# Mutating a minibinder against a DUF3168 domain-containing protein

Target, a DUF3168 domain-containing protein from Sphingomonadaceae: MSAGGELQTAIASALAGVEVTGVFDGPPARAAYPYVALDATTESDWGHKSGVGREVLVAITLWDDQPVRLHGLADQVEAALEGLTAVEGWQLVTMQLVRRRVVRDVAGPWAAAIDYRARMLSSRQ

Starting binder, 68 residues: PPAPTYEEQRRAWRIMRRLIFGDPSDLSDDERRRLMDELGRFFERVAESGEEPSTWVVFGYRMFLQLQ

The predicted pose of the binder on its target:
Amino acid sequence: MSAGGELQTAIASALAGVEVTGVFDGPPARAAYPYVALDATTESDWGHKSGVGREVLVAITLWDDQPVRLHGLADQVEAALEGLTAVEGWQLVTMQLVRRRVVRDVAGPWAAAIDYRARMLSSRQ
Amino acid sequence: PPAPTYEEQRRAWRIMRRLIFGDPSDLSDDERRRLMDELGRFFERVAESGEEPSTWVVFGYRMFLQLQ
């Protein structure tokens, strides 16, 4: 399976302990606040001498109608991802936070966009 | 007209994230205009479908109007 696909599976597992109503692969049709939408949107070659390297850009969007809760959940998401070590078939070399930005609509809801850059080496040939 | 497919929704979702949460300096004026046009067409399709929009679509549309 691709680096992006395996990484997305591992992230969903890592987020299982975060107190949200759901963690979704991309935008859900319906979800109750708070929820996470996860999308490994861009995967490119990371030319590493020791093996097949991939770079995956991970787009995480957290949604909530309570701003204090949203910020706390965003902290939990970051902690879970920074603690991530195992991805099936791949060595996770780095998991780097690129950006965290919170945007609100005055009518609600609040959204936190959390972007990571993952660099990975194939454990297989 | 039929509602956007899930794959079309994922594409619009990625565009929304680039325009609303992204760094403005990452997009040329031409690229930004094209993405705004594509996102606008997506919102029109959702509205024309008559289906109740998801929460991210409502949020994205409100933000899109502020960006215009």

The site was a face of target strands bordered by loops. Target A37, T61, W63, V103 and A111 offered uncharged surface, accompanied by acidic D25, D39 and D105, basic R99 and R101, and a loop carrying P27, A29 and R30. The binder engaged it mainly through helices 1 and 3.

Every structure and binding outcome here was computed, and none was measured. Each round mutated the incumbent, the best design up to that point.

## Round 1: F to W at position 21

With this mutation in helix 1, predicted binding weakened. Tryptophan kept the phenylalanine's packing against target V103, A111 and A113 and added hydrogen bonds to target R99 and R101, while binder Y6 stopped packing against target P27. These contacts did not readily explain the decline.

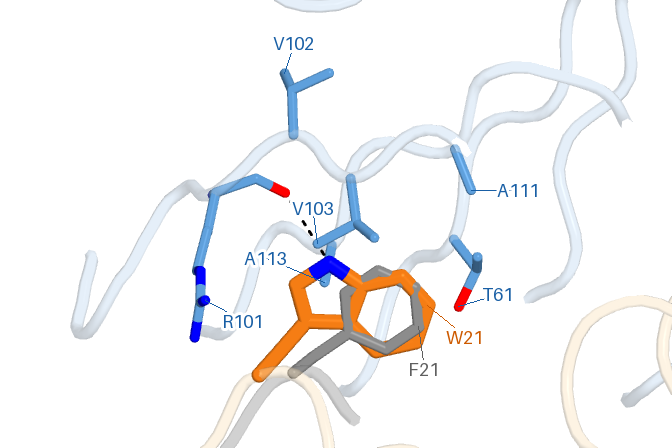
F to W at position 21, old side chain gray and new orange, with target residues including R101, V103 and A111 in blue. Here and below, any dashes link polar atoms that lie close in one sampled model; the text goes by what most predictions agree on, which may be fewer bonds.

## Round 2: P to M at position 1, Y to E at position 6

The sequence containing both was predicted to bind about as tightly, so the incumbent stayed. Position 1 had no stable contact either way. Glutamate gave up the tyrosine's contacts with target D25 and P27, suggesting these were dispensable, although a new backbone hydrogen bond from binder F21 to target R101 may have compensated.

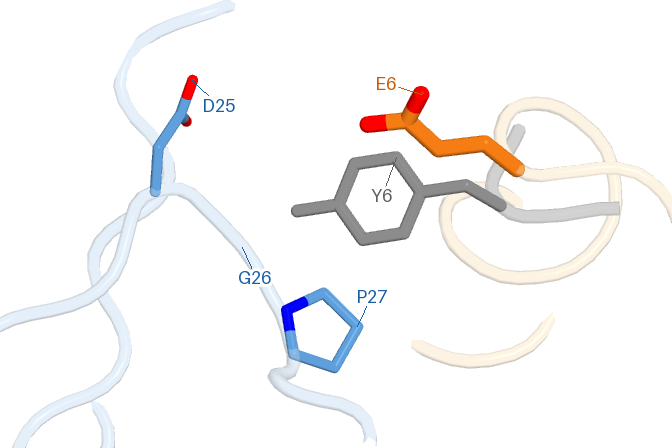
Y to E at position 6, with target D25, G26 and P27.

## Round 3: T to Q at position 55

Following this mutation in helix 3, the binder was predicted to bind more strongly and became the incumbent. Threonine had hydrogen-bonded to target Y35. Glutamine instead lay against target R30, bonded to the backbone of target A31 and paired backbone to backbone with target A29. The longer polar side chain probably helped secure this loop, outweighing the lost packing of binder Y6 against target P27.

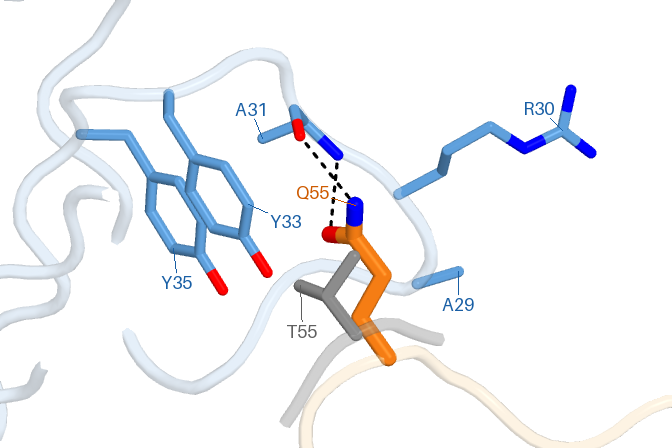
T to Q at position 55, with target A29, R30, A31 and Y35.

## Round 4: P to Y at position 24, F to M at position 59

This pair appeared to impair modelled binding. Tyrosine reached target L57 from a previously unengaged loop position, and methionine kept the phenylalanine's contacts with target W63, D105 and P109. However, binder I20, D26 and W56 lost contact with target V103, R99 and W63, respectively, which may have outweighed the gain.

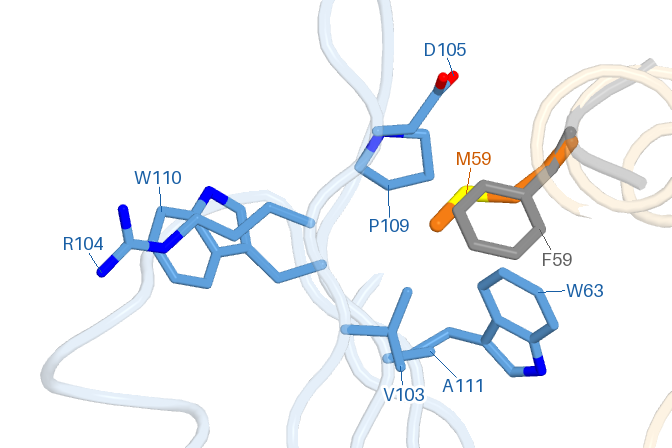
F to M at position 59, with target W63, D105 and P109.

## Round 5: R to F at position 10, F to L at position 59

Once these were introduced, predicted binding weakened. Position 10 traded salt bridges with target D25 and D39 for packing against target G26, P27 and D39, plausibly a poor exchange at an acidic patch. Leucine at 59 touched only target P109, and binder W56 came away from target W63. Either mutation could have been responsible.

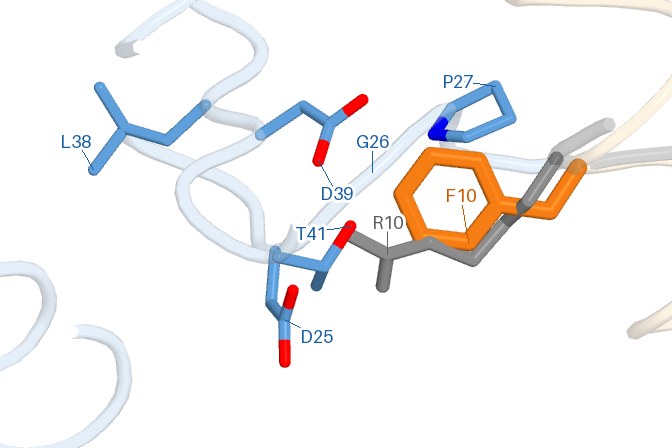
R to F at position 10, with target D25, P27 and D39.

## Round 6: F to Y at position 43, S to P at position 54

The sequence containing these was predicted to bind more tightly, and both were carried forward. Position 43, in helix 2, had no persistent target contact before or after. Proline rested against target A29 as serine had, and binder I20 gained a backbone hydrogen bond to target R101. Proline may have stiffened the loop entering helix 3, but neither mutation was tested alone.

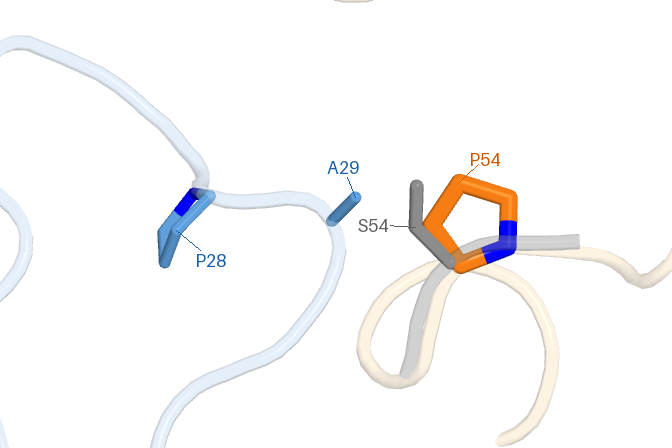
S to P at position 54, with target P28 and A29.

## Round 7: G to D at position 22, F to N at position 59

Following these mutations, the binder was predicted to bind more weakly. Aspartate replaced the glycine's backbone hydrogen bond to target R101 with a salt bridge to target R99, but approached the like charge of target D115. Asparagine bonded to target Y33 while giving up target V103 and D105. Repulsion and reduced packing were both plausible costs.

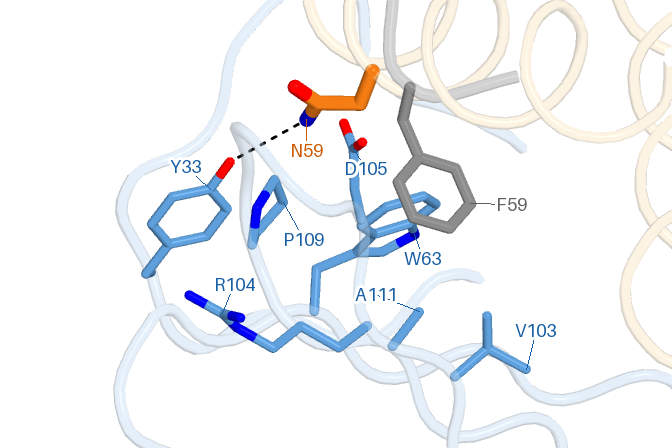
F to N at position 59, with target Y33, W63, V103 and D105.

## Round 8: W to E at position 13, P to V at position 54

Together these appeared to impair computed binding. Tryptophan had covered target P27, A37 and T61; glutamate kept only P27 and brought negative charge near target D39, a likely penalty. Valine preserved the proline's contact with target A29, but neighbouring binder Q55 lost its hold on target A29 and R30.

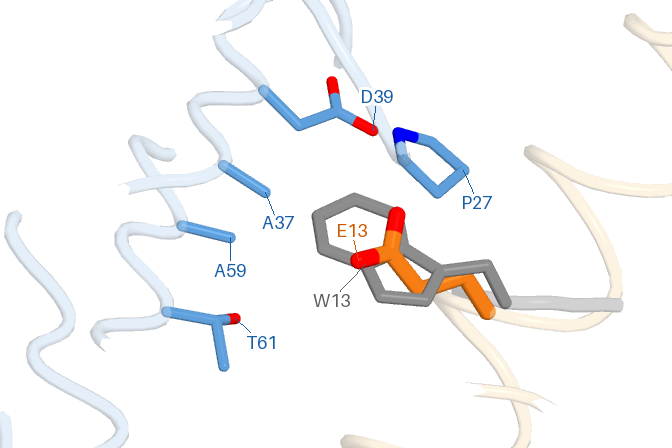
W to E at position 13, with target P27, A37, D39 and T61.

## Round 9: E to L at position 52, F to N at position 59

With these in the binder, predicted binding weakened. Leucine packed against target R30 in place of the glutamate's salt bridge. Asparagine again lost target V103 and D105, and binder W56 parted from target W63. New contacts elsewhere along helix 3 apparently did not compensate.

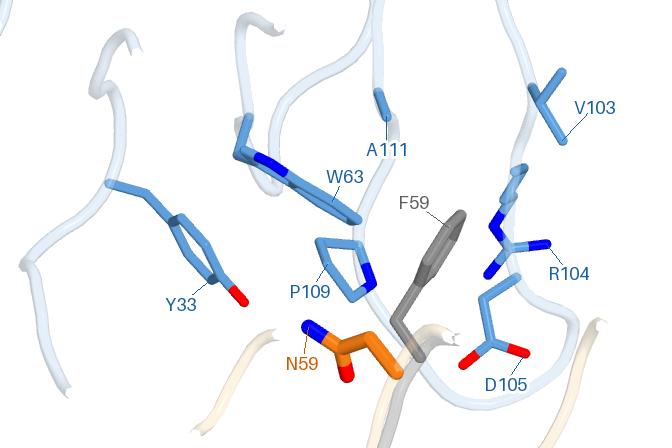
F to N at position 59, with target W63, V103, D105 and P109.

## Round 10: R to E at position 17, W to Y at position 56

The sequence containing this pair was predicted to bind far more loosely. Arginine had packed against target A59, hydrogen-bonded to target I60 and T61, and formed a salt bridge with target D115. Glutamate merely grazed target A59 and T61. Tyrosine kept the tryptophan's contacts with target P27 and W63, so charge reversal near an acidic residue seemed the likelier cause, though it was not isolated.

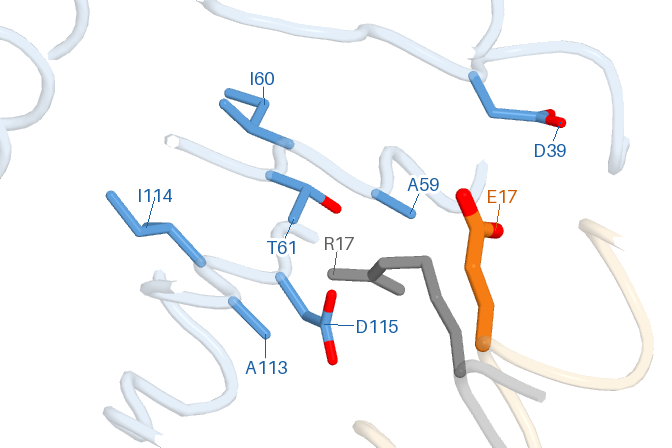
R to E at position 17, with target A59, I60, T61 and D115.

## Round 11: D to L at position 26, E to P at position 52

Following these loop mutations, the binder was predicted to bind about as strongly as before, and neither was kept. Position 26 lost its salt bridge with target R99, as did position 52 with target R30. Perhaps these bridges contributed little, or new backbone hydrogen bonds from binder F21 and G22 to target R99 offset them.

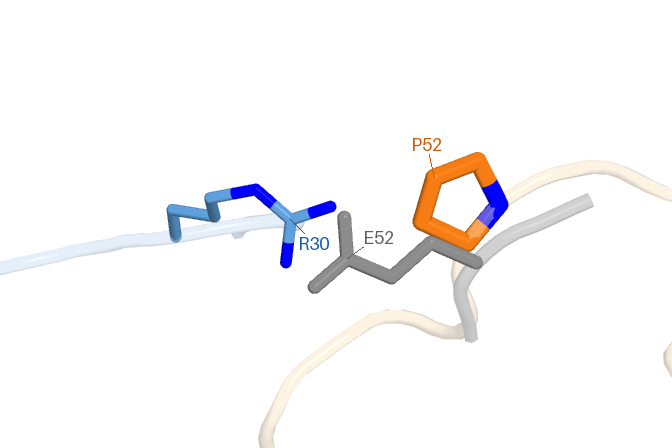
E to P at position 52, with target R30.

## Round 12: W to Y at position 13, R to L at position 17

This combination appeared to improve modelled binding and became the incumbent. Tyrosine stayed against target P27, released target A37 and hydrogen-bonded to target T61, where tryptophan had only packed. Leucine shed the arginine's polar network and just brushed target A59 and T61. Tyrosine may have satisfied that threonine without the cost of stripping water from an arginine, but the gain belonged to the pair.

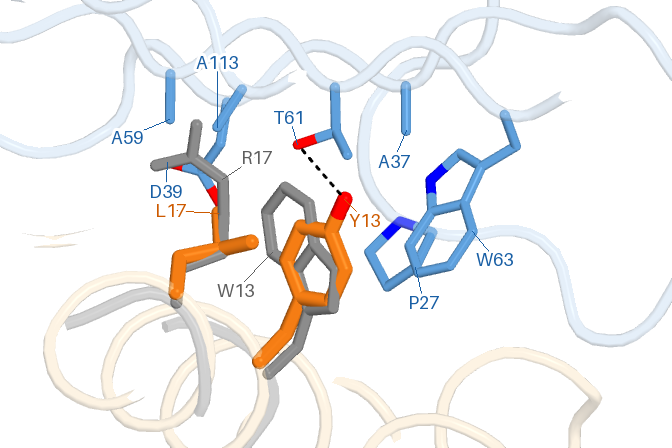
W to Y at position 13 and R to L at position 17, with target P27, A59 and T61.

## Round 13: F to V at position 59, R to L at position 62

When these entered helix 3, predicted binding weakened. The smaller valine retained target W63 and P109 but lost target V103 and D105. Leucine removed the arginine's salt bridge to that same aspartate, and binder R14 and D26 also lost salt bridges. Both packing and charge pairing probably suffered.

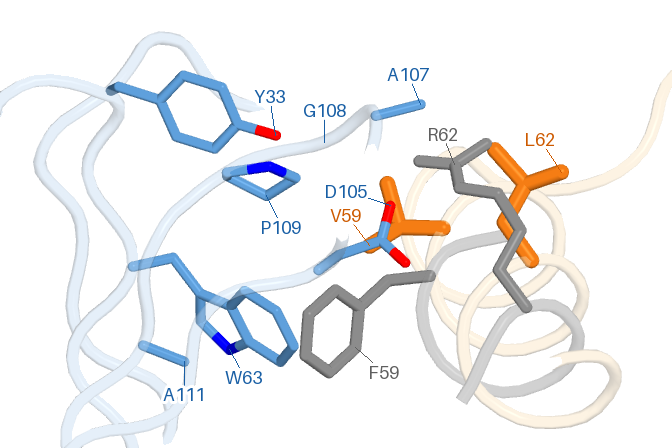
F to V at position 59 and R to L at position 62, with target W63, D105 and P109.

## Round 14: L to M at position 17

The sequence containing methionine was predicted to bind more loosely. It packed against target T61 and A113, whereas leucine had hardly touched the surface, so local contacts did not explain the result. Methionine's flexibility, or the lost salt bridge between binder D26 and target R99, may have mattered.

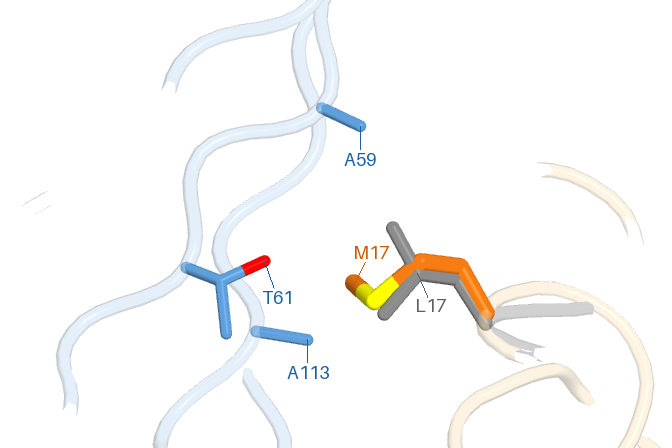
L to M at position 17, with target A59, T61 and A113.

## Round 15: L to T at position 17

Following this mutation, the binder was predicted to bind more weakly. Threonine skimmed target T61 and lost the leucine's slight contact with target A59. So small a change explained little, though threonine's branching near the backbone may have suited helix 1 less well.

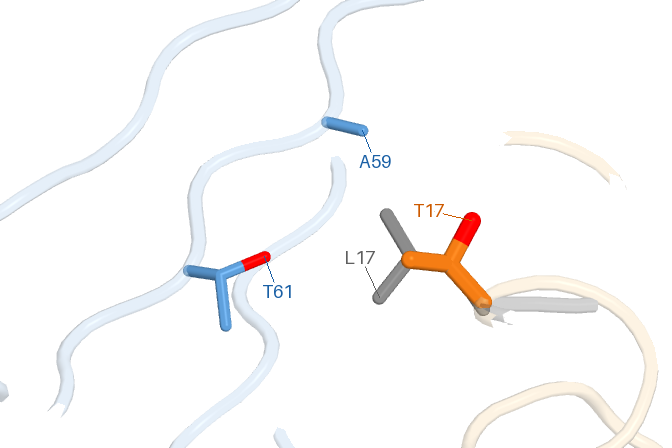
L to T at position 17, with target A59 and T61.

## Round 16: Y to E at position 13, E to D at position 52

These appeared to impair computed binding severely. Glutamate at 13 lost the hydrogen bond to target T61 and, as in round 8, sat near target D39, suggesting repulsion. The shorter aspartate at 52 no longer reached target R30, and binder Q55 lost contacts with target A29 and R30, so both mutations may have contributed.

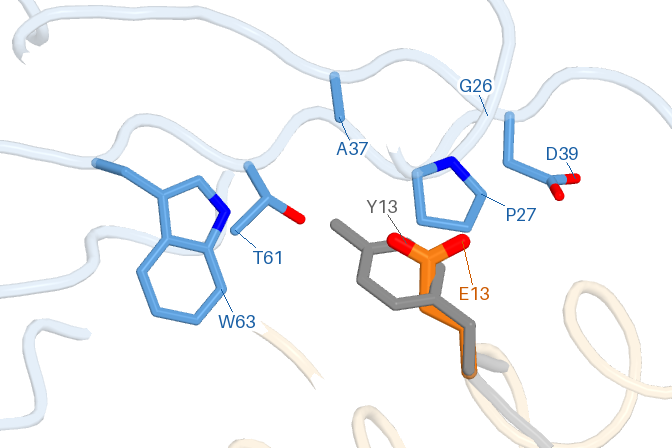
Y to E at position 13, with target P27, D39 and T61.

## Round 17: Y to W at position 13, I to F at position 20

With both introduced, predicted binding weakened. Tryptophan spread over target G26, P27, A37 and D39 but lacked the hydrogen bond to target T61. Phenylalanine only grazed target R101 and V103, where isoleucine had made a backbone hydrogen bond and packed, respectively. The larger side chains may have seated helix 1 less well.

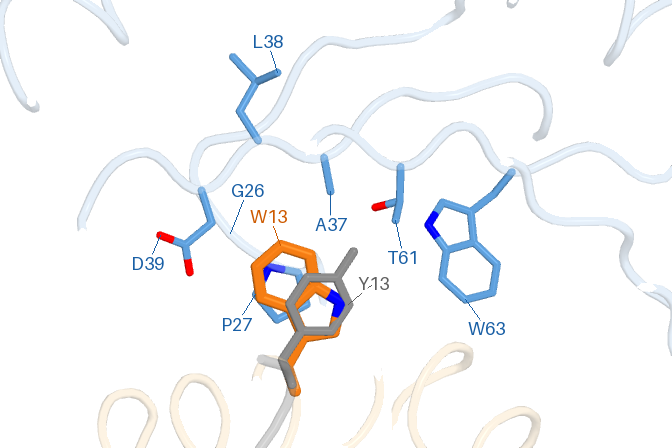
Y to W at position 13, with target P27, A37, D39 and T61.

## The final design

The round 12 design ranked best, with predicted binding far better than the start. It carried W to Y at position 13, R to L at position 17, F to Y at position 43, S to P at position 54 and T to Q at position 55, and its interface was modelled with confidence.

Final sequence: PPAPTYEEQRRAYRIMLRLIFGDPSDLSDDERRRLMDELGRFYERVAESGEEPPQWVVFGYRMFLQLQ

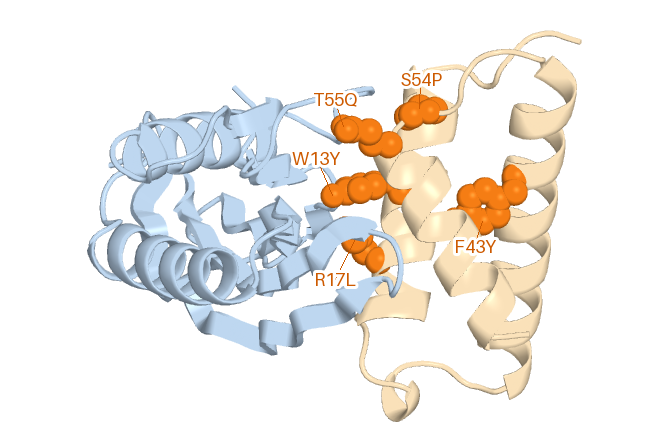
The final complex, target pale blue and binder pale orange, with side chains that differ from the start as orange spheres.

## What this target wants from a binder

On binder helix 1, the predictions favored arginines at 10 and 14 facing the target's D25 and D39 patch, and a tyrosine at 13 that could both pack and hydrogen-bond, paired with leucine at 17. Binder I20 and F21 supplied hydrophobic cover around target V103.

Around helix 3, they favored glutamine at 55 against the target's A29 to A31 loop, the only gain isolated to one mutation. Binder P54 and Y43 were favored as a pair. Aromatic binder W56 and F59 covered target W63, while binder R62 paired with target D105. Every variant replacing F59 ranked lower, though each carried another mutation.

The predictions disfavored designs with acidic residues at binder positions 13, 17 or 22, bulkier side chains at 20 or 21, or methionine or threonine at 17. Binder positions 1, 6 and 26 looked more forgiving, and added contacts alone were no reliable guide to stronger predicted binding.